A tyrosine on one strand of the target, a diguanylate cyclase from Gammaproteobacteria, lies where CDR2 and CDR3 of the starting nanobody converge. Each verdict below reflects a computed picture of the complex, and neither structures nor outcomes are measured.

Target sequence: MLDVDYFKRVNDKYGHTVGDMVLKNIALAVEASVRSSDALYRYGGEEFVVTLSGTCAEGAYQLAERIRKNVEALSFSSPKGLQARLSLGVATLQENESGEALFKRADAALYCAKRQGRNQTYRAE

Starting nanobody: QVQLVESGGGVVQPGRSLRLSCAASGSTSSIGTVGWYRQAPGKQRELVASIFIIFDYTNYADSVKGRFTISRDNSKNTMYLQMNSLKPEDTAVYYCYAPLEIRRKSILDGLNIYWGQGTQVTVSS

The two are predicted to dock like this:
């Protein structure tokens, strides 16, 4: 799971049109970072979910960090100096774990990333 | 390309129950999340409940936990909100919503959230 850091501030400072442009560029950067077998979903206004198949815990963490860095590296020409950053929570399916429990662990990890200073990836267990 | 139609709203006394329905039609295979928002007069729209479909993960606002239950019927592309122990504070227009999966050539469309037209729920003696 991922969430755009301080997205409300972007909307407040530059308006919703700029905020929507930021979300579009983030979605493009995430989509370019994943495989065709992976899926990207908009979960809330500024939250996204990436589902990975056939990926171990370390591989999922490495991908999440690649996504975070790629989004941090985005350049926005208008407005100048705008920088987007992400907080991410990662969880990998355990034996006998339901999809609901998996999602809950990822969501809790995202919450920790946001409370621990943002712009970071937090790995569940 | 997705149409959402709410039903089941009405006027009820405090402590009673209502069941809202949201029927989805069109290109529904790309829906990743479904849920309910509500908007009371003079207030901002707030999340009530949601389901992340892939993992069947449900989420509730604190104000409705234990009283409301979100569910869906996959065979009918229909989502429900069972609202028990209704309070005057639950009076609002209730909207169903459905963000789509974000994929390649549909990424700009996938950032759009589909909304229903809303159904009024009024709780008064």

Numbering runs sequentially along each chain, without an antibody scheme. That tyrosine is target Y41. CDR2 also covers the target helix around F103, while CDR3 runs from target L40 and R42 to the helix bearing K24 and E31. Every replacement is in the binder, and each variant is compared with the reference, the best design so far.

## Position 104

R104K, in CDR3, leaves predicted binding about the same. Lysine rests against target E31 as arginine does, so either long cation seems to suit this acidic neighbor. Elsewhere, binder F55 loses touch with target L102. The reference keeps arginine.

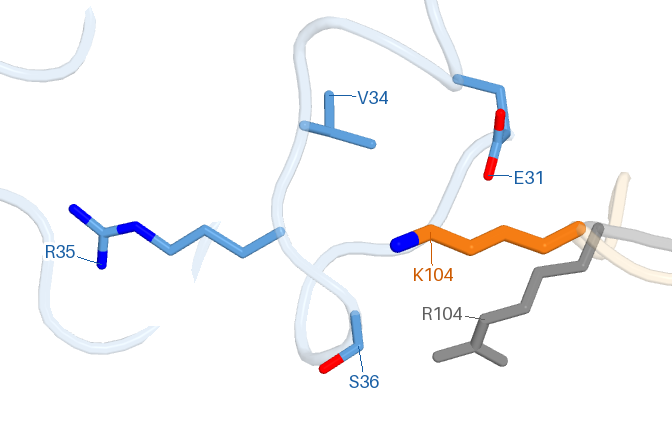
R104K near target E31, with the old side chain gray, the new one orange and target residues blue. These views use one predicted model apiece and draw its polar contacts as dashes; the description keeps to bonds found in a majority of the models.

## Position 103

The calculation is indifferent to R103N, also in CDR3. Arginine only grazes target S36 and D38, and asparagine only grazes E31, suggesting a peripheral position. Binder F55 and Y57 lose their contacts with target E100 without evident cost. R103 stays.

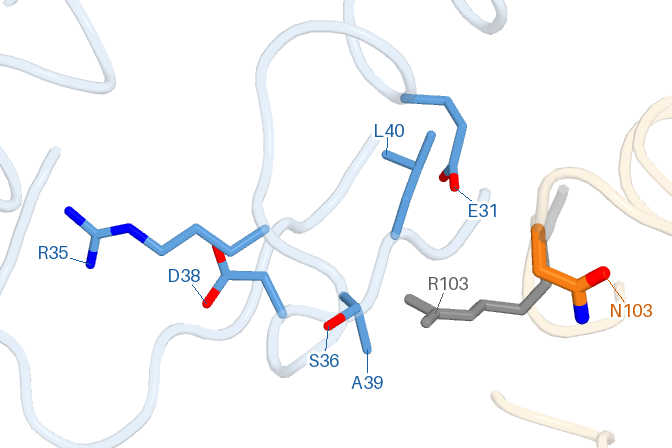
R103N with target E31, S36 and D38.

## Position 57

Y57R, in CDR2, is predicted to impair binding. Tyrosine lies against target E100, F103 and K104, whereas the arginine variant cannot be placed reliably. A flexible cation probably substitutes poorly for a ring resting on this helix.

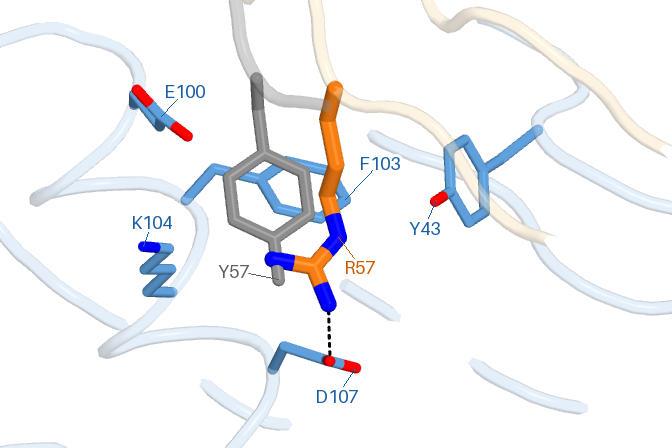
Y57R with target E100, F103 and K104.

## Positions 55, 56, 102 and 104

Together, F55R and D56E in CDR2 and I102L and R104F in CDR3 come out behind in the prediction. No dependable binding arrangement emerges. In the reference, binder F55 nestles among target T51, G99, L102 and F103, while D56 skims target E100. Binder I102 sits against target A27, L40, R42 and F48, and R104 meets E31. Putting a charge into F55's largely nonpolar niche is a plausible cause, but no single replacement can be blamed.

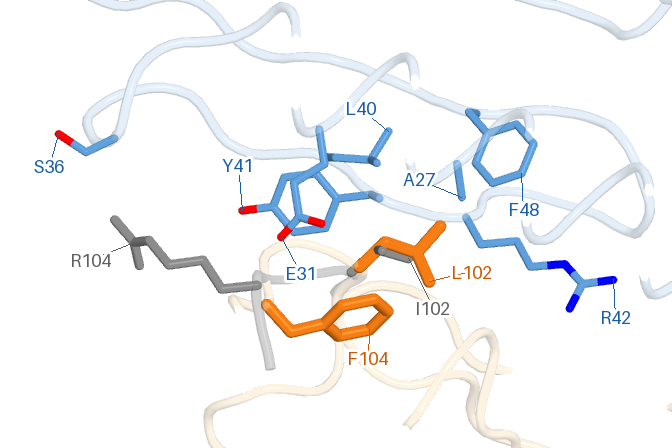
I102L and R104F with target E31, L40, R42 and F48.

## Position 50

S50E, in CDR2, is disfavored by the calculation. Serine just brushes target Y43, and with glutamate the complex becomes uncertain. There may be too little room for a longer, charged side chain here.

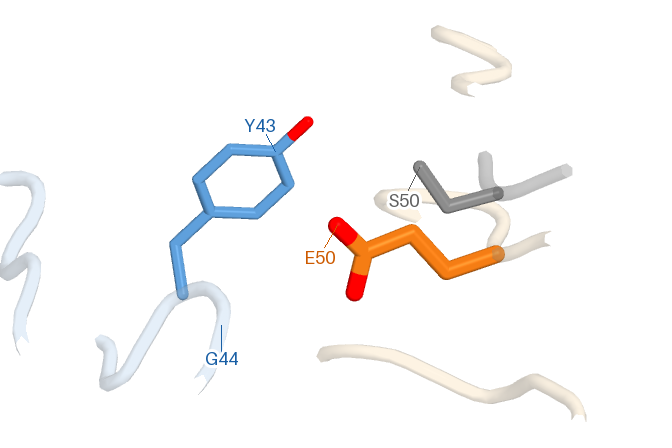
S50E beside target Y43 and G44.

## Position 54

With I54L, in CDR2, predicted binding holds level. The side chain trades target Y41 for T51, apparently exchanging one modest contact for another. The reference retains isoleucine.

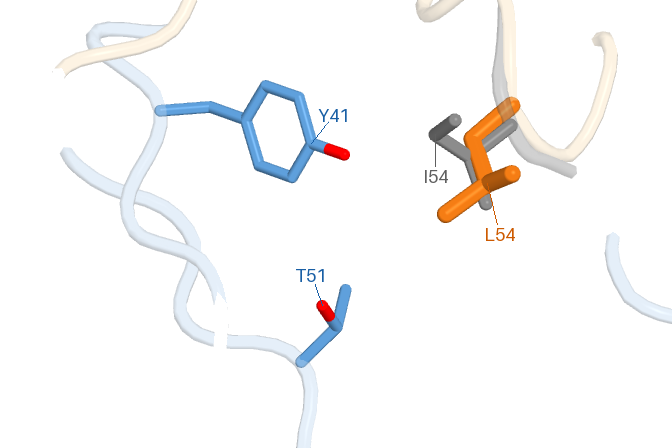
I54L with target Y41 and T51.

## Position 57 again

The Y57D variant is predicted to bind worse. Aspartate might seem a partner for target K104, but tyrosine's contacts with E100, F103 and K104 give way to an unresolved interface. Since both charges fare badly, the missing ring is the likelier explanation.

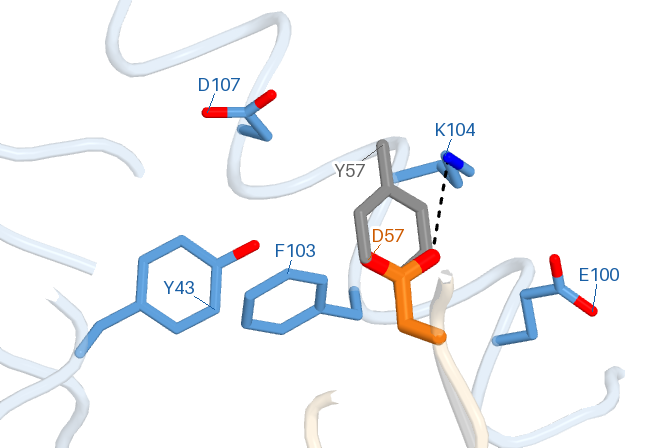
Y57D with target E100, F103, K104 and D107.

## Position 52

F52E, in CDR2, comes out behind in the prediction. Phenylalanine sits amid target Y41, Y43, V49 and F103, and without it the model finds no trustworthy fit. This hydrophobic, aromatic patch presumably cannot compensate a carboxylate for the water it must shed.

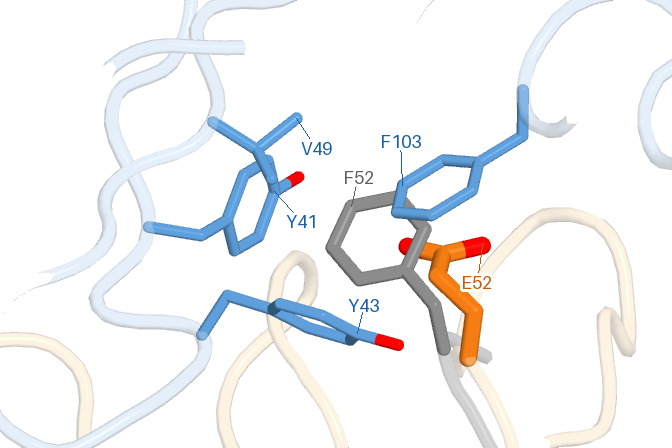
F52E, laid onto the earlier design's pose, with target Y41, Y43, V49 and F103.

## Position 56

D56K, in CDR2, neither gains nor loses in the calculation. Both side chains make only glancing contact with target E100. Reversing the charge should matter if the pair were closely engaged, so this position probably faces mostly solvent. Aspartate remains.

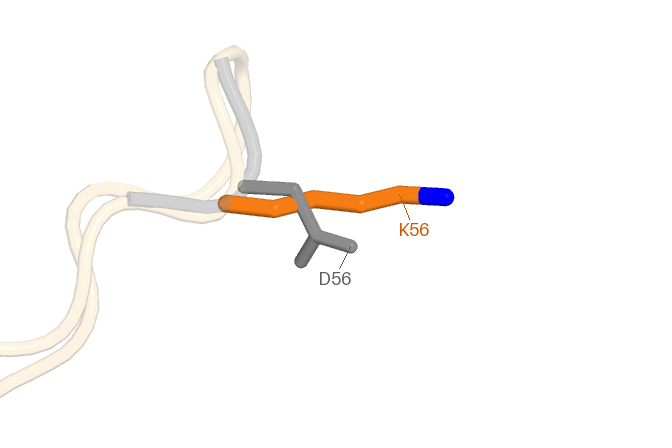
D56K, with no target residue close enough to draw.

## Position 54 again

I54K is predicted to improve binding and becomes the reference. Lysine leaves target Y41 for T51, while binder Y57 gains a hydrogen bond to target D107 and binder F55 loses target L102. Leucine makes the same move to T51 without benefit, so that contact alone does not explain the gain. The effect may be indirect, through how CDR2 settles.

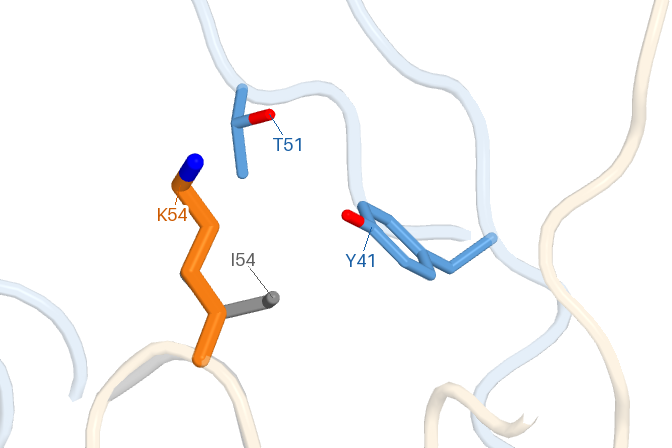
I54K with target Y41 and T51.

## Position 102

On its own, I102L is favored by the calculation and is carried forward. Leucine preserves the backbone hydrogen bond with target L40 and the contacts with L40, R42 and F48, and adds Y41. Branching farther from the backbone may let it fit this strand better.

Other contacts shift too. Binder F55 regains target L102, I107 reaches A27, and L108 swaps its packing against K24 for a backbone hydrogen bond. Binder R104 and L111 lose target E31 and F48, respectively. The same leucine belongs to the earlier combined variant, which shows how a group can mask a useful replacement.

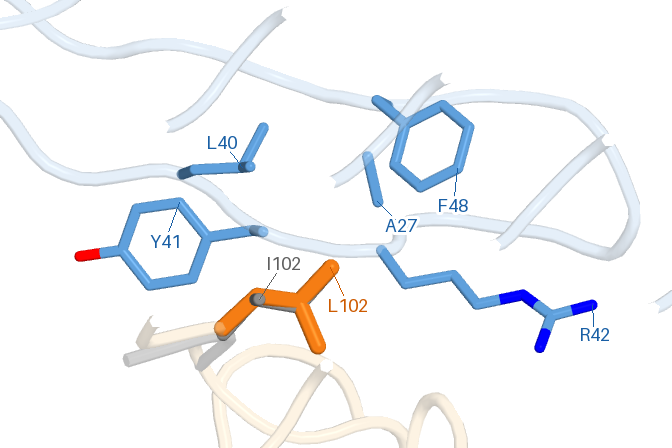
I102L with target L40, Y41, R42 and F48.

## Position 50 again

The prediction puts S50G behind the reference. Serine's light touch on target Y43 disappears, and glycine makes no lasting contact. So small a loss hardly explains the result; serine may also support the shape of CDR2, which would fit both glycine and glutamate doing worse.

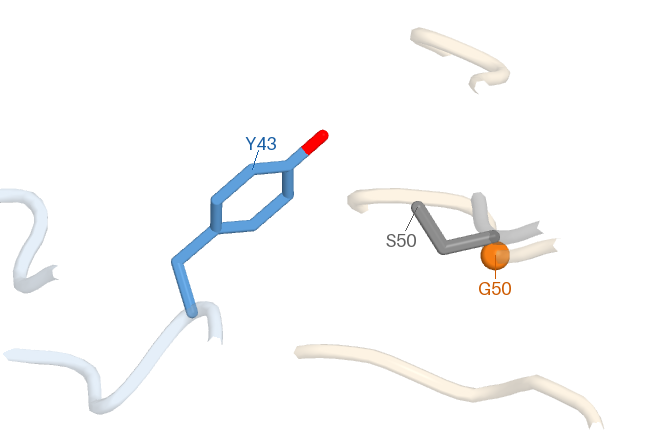
S50G beside target Y43.

## Position 99

With P99Y, in CDR3, the nanobody is predicted to bind better, and tyrosine joins the reference. Proline meets only target R42, whereas tyrosine extends over R42, Y43 and G44. The broader ring plausibly covers this loop more fully, although binder I113 loses its own contact with R42.

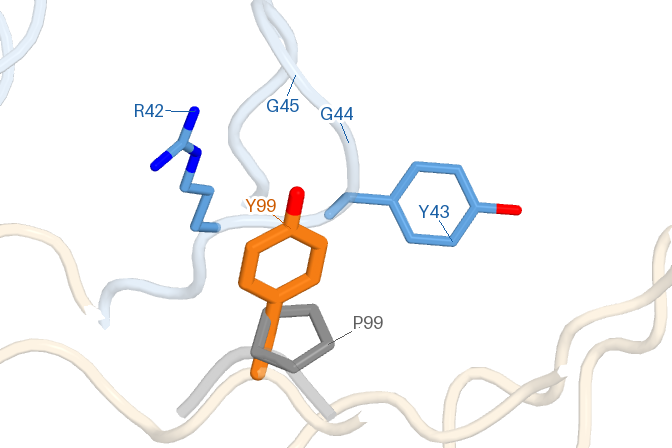
P99Y with target R42, Y43 and G44.

## Position 100

L100M, in CDR3, makes no appreciable difference to predicted binding. Leucine skirts target Y41 and R42, and methionine skirts only R42. Neither appears to contribute much, and leucine stays.

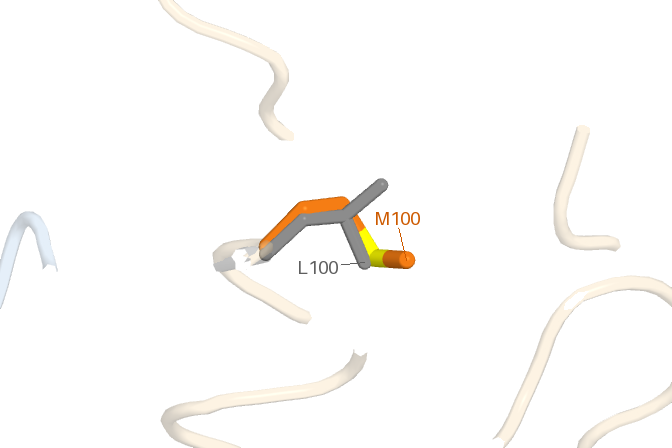
L100M, with no target residue near enough to draw.

## Positions 56, 101, 108 and 113

D56N in CDR2, combined with E101R, L108E and I113G in CDR3, comes out ahead in the prediction, and all are retained. Where binder E101 meets only target Y41, arginine also reaches A39 and hydrogen-bonds to the backbone of S36 and D38. Its guanidinium group can donate to backbone carbonyls, which a carboxylate cannot. Binder E108 forms a salt bridge with target K24, replacing leucine's backbone hydrogen bond there and its contact with L28.

Binder position 56 still only skims target E100, and 113 has no persistent contact before or after. Elsewhere, binder F52 gains target T51 and L111 regains F48, while Y99 loses G44, L102 loses R42 and I107 loses E31. The new polar interactions are an attractive explanation, but no variant isolates them.

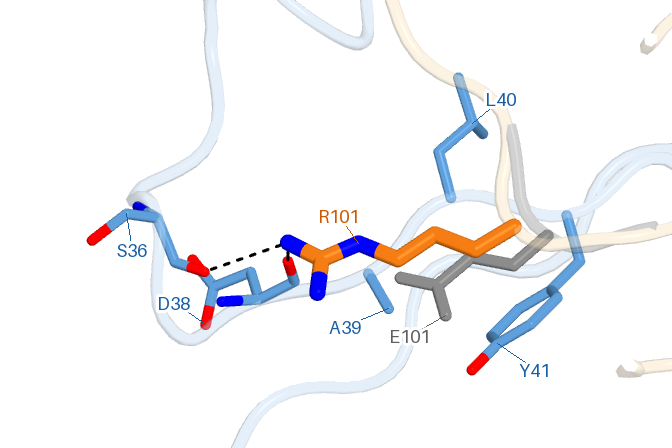
E101R with target S36, D38, A39 and Y41.

## What the predictions favor

The best design carries I54K, D56N, P99Y, E101R, I102L, L108E and I113G. It is predicted to bind far better than the start, with a confidently modelled interface.

Final nanobody: QVQLVESGGGVVQPGRSLRLSCAASGSTSSIGTVGWYRQAPGKQRELVASIFIKFNYTNYADSVKGRFTISRDNSKNTMYLQMNSLKPEDTAVYYCYAYLRLRRKSIEDGLNGYWGQGTQVTVSS

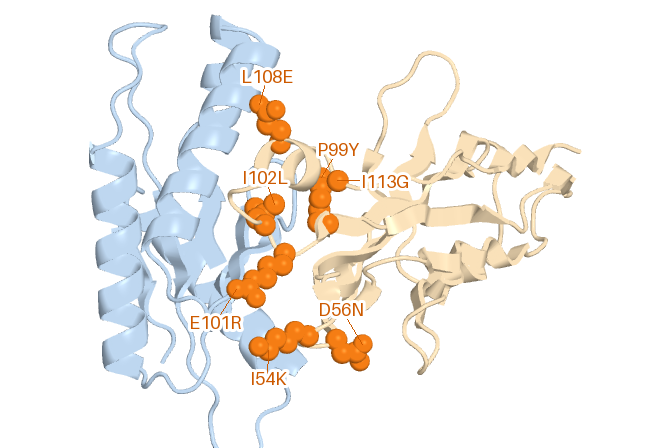
The final complex, with the target pale blue, the binder pale orange and side chains that differ from the start as orange spheres.

The predictions favor an aromatic CDR2: F52 among target Y41, Y43, V49 and F103, and Y57 along the helix at E100 to K104. Binder F55 sits between target T51 and that helix, although it is never replaced alone. Lysine is preferred at binder position 54, for reasons the contacts leave unclear.

In CDR3, they favor tyrosine at 99 over target R42 and Y43, and leucine at 102, its backbone paired with target L40. Binder I107 and L111 supply nonpolar cover around target A27. At the margins, the best design places R101 against the target backbone at S36 and D38, E108 opposite K24 and R104 opposite E31; the first two are supported only as part of a group.

Binder positions 56, 100 and 103 tolerate the single replacements tried. The changes to avoid, by these predictions, are exchanging the rings at 52 or 57 for charged side chains and replacing S50 with glutamate or glycine.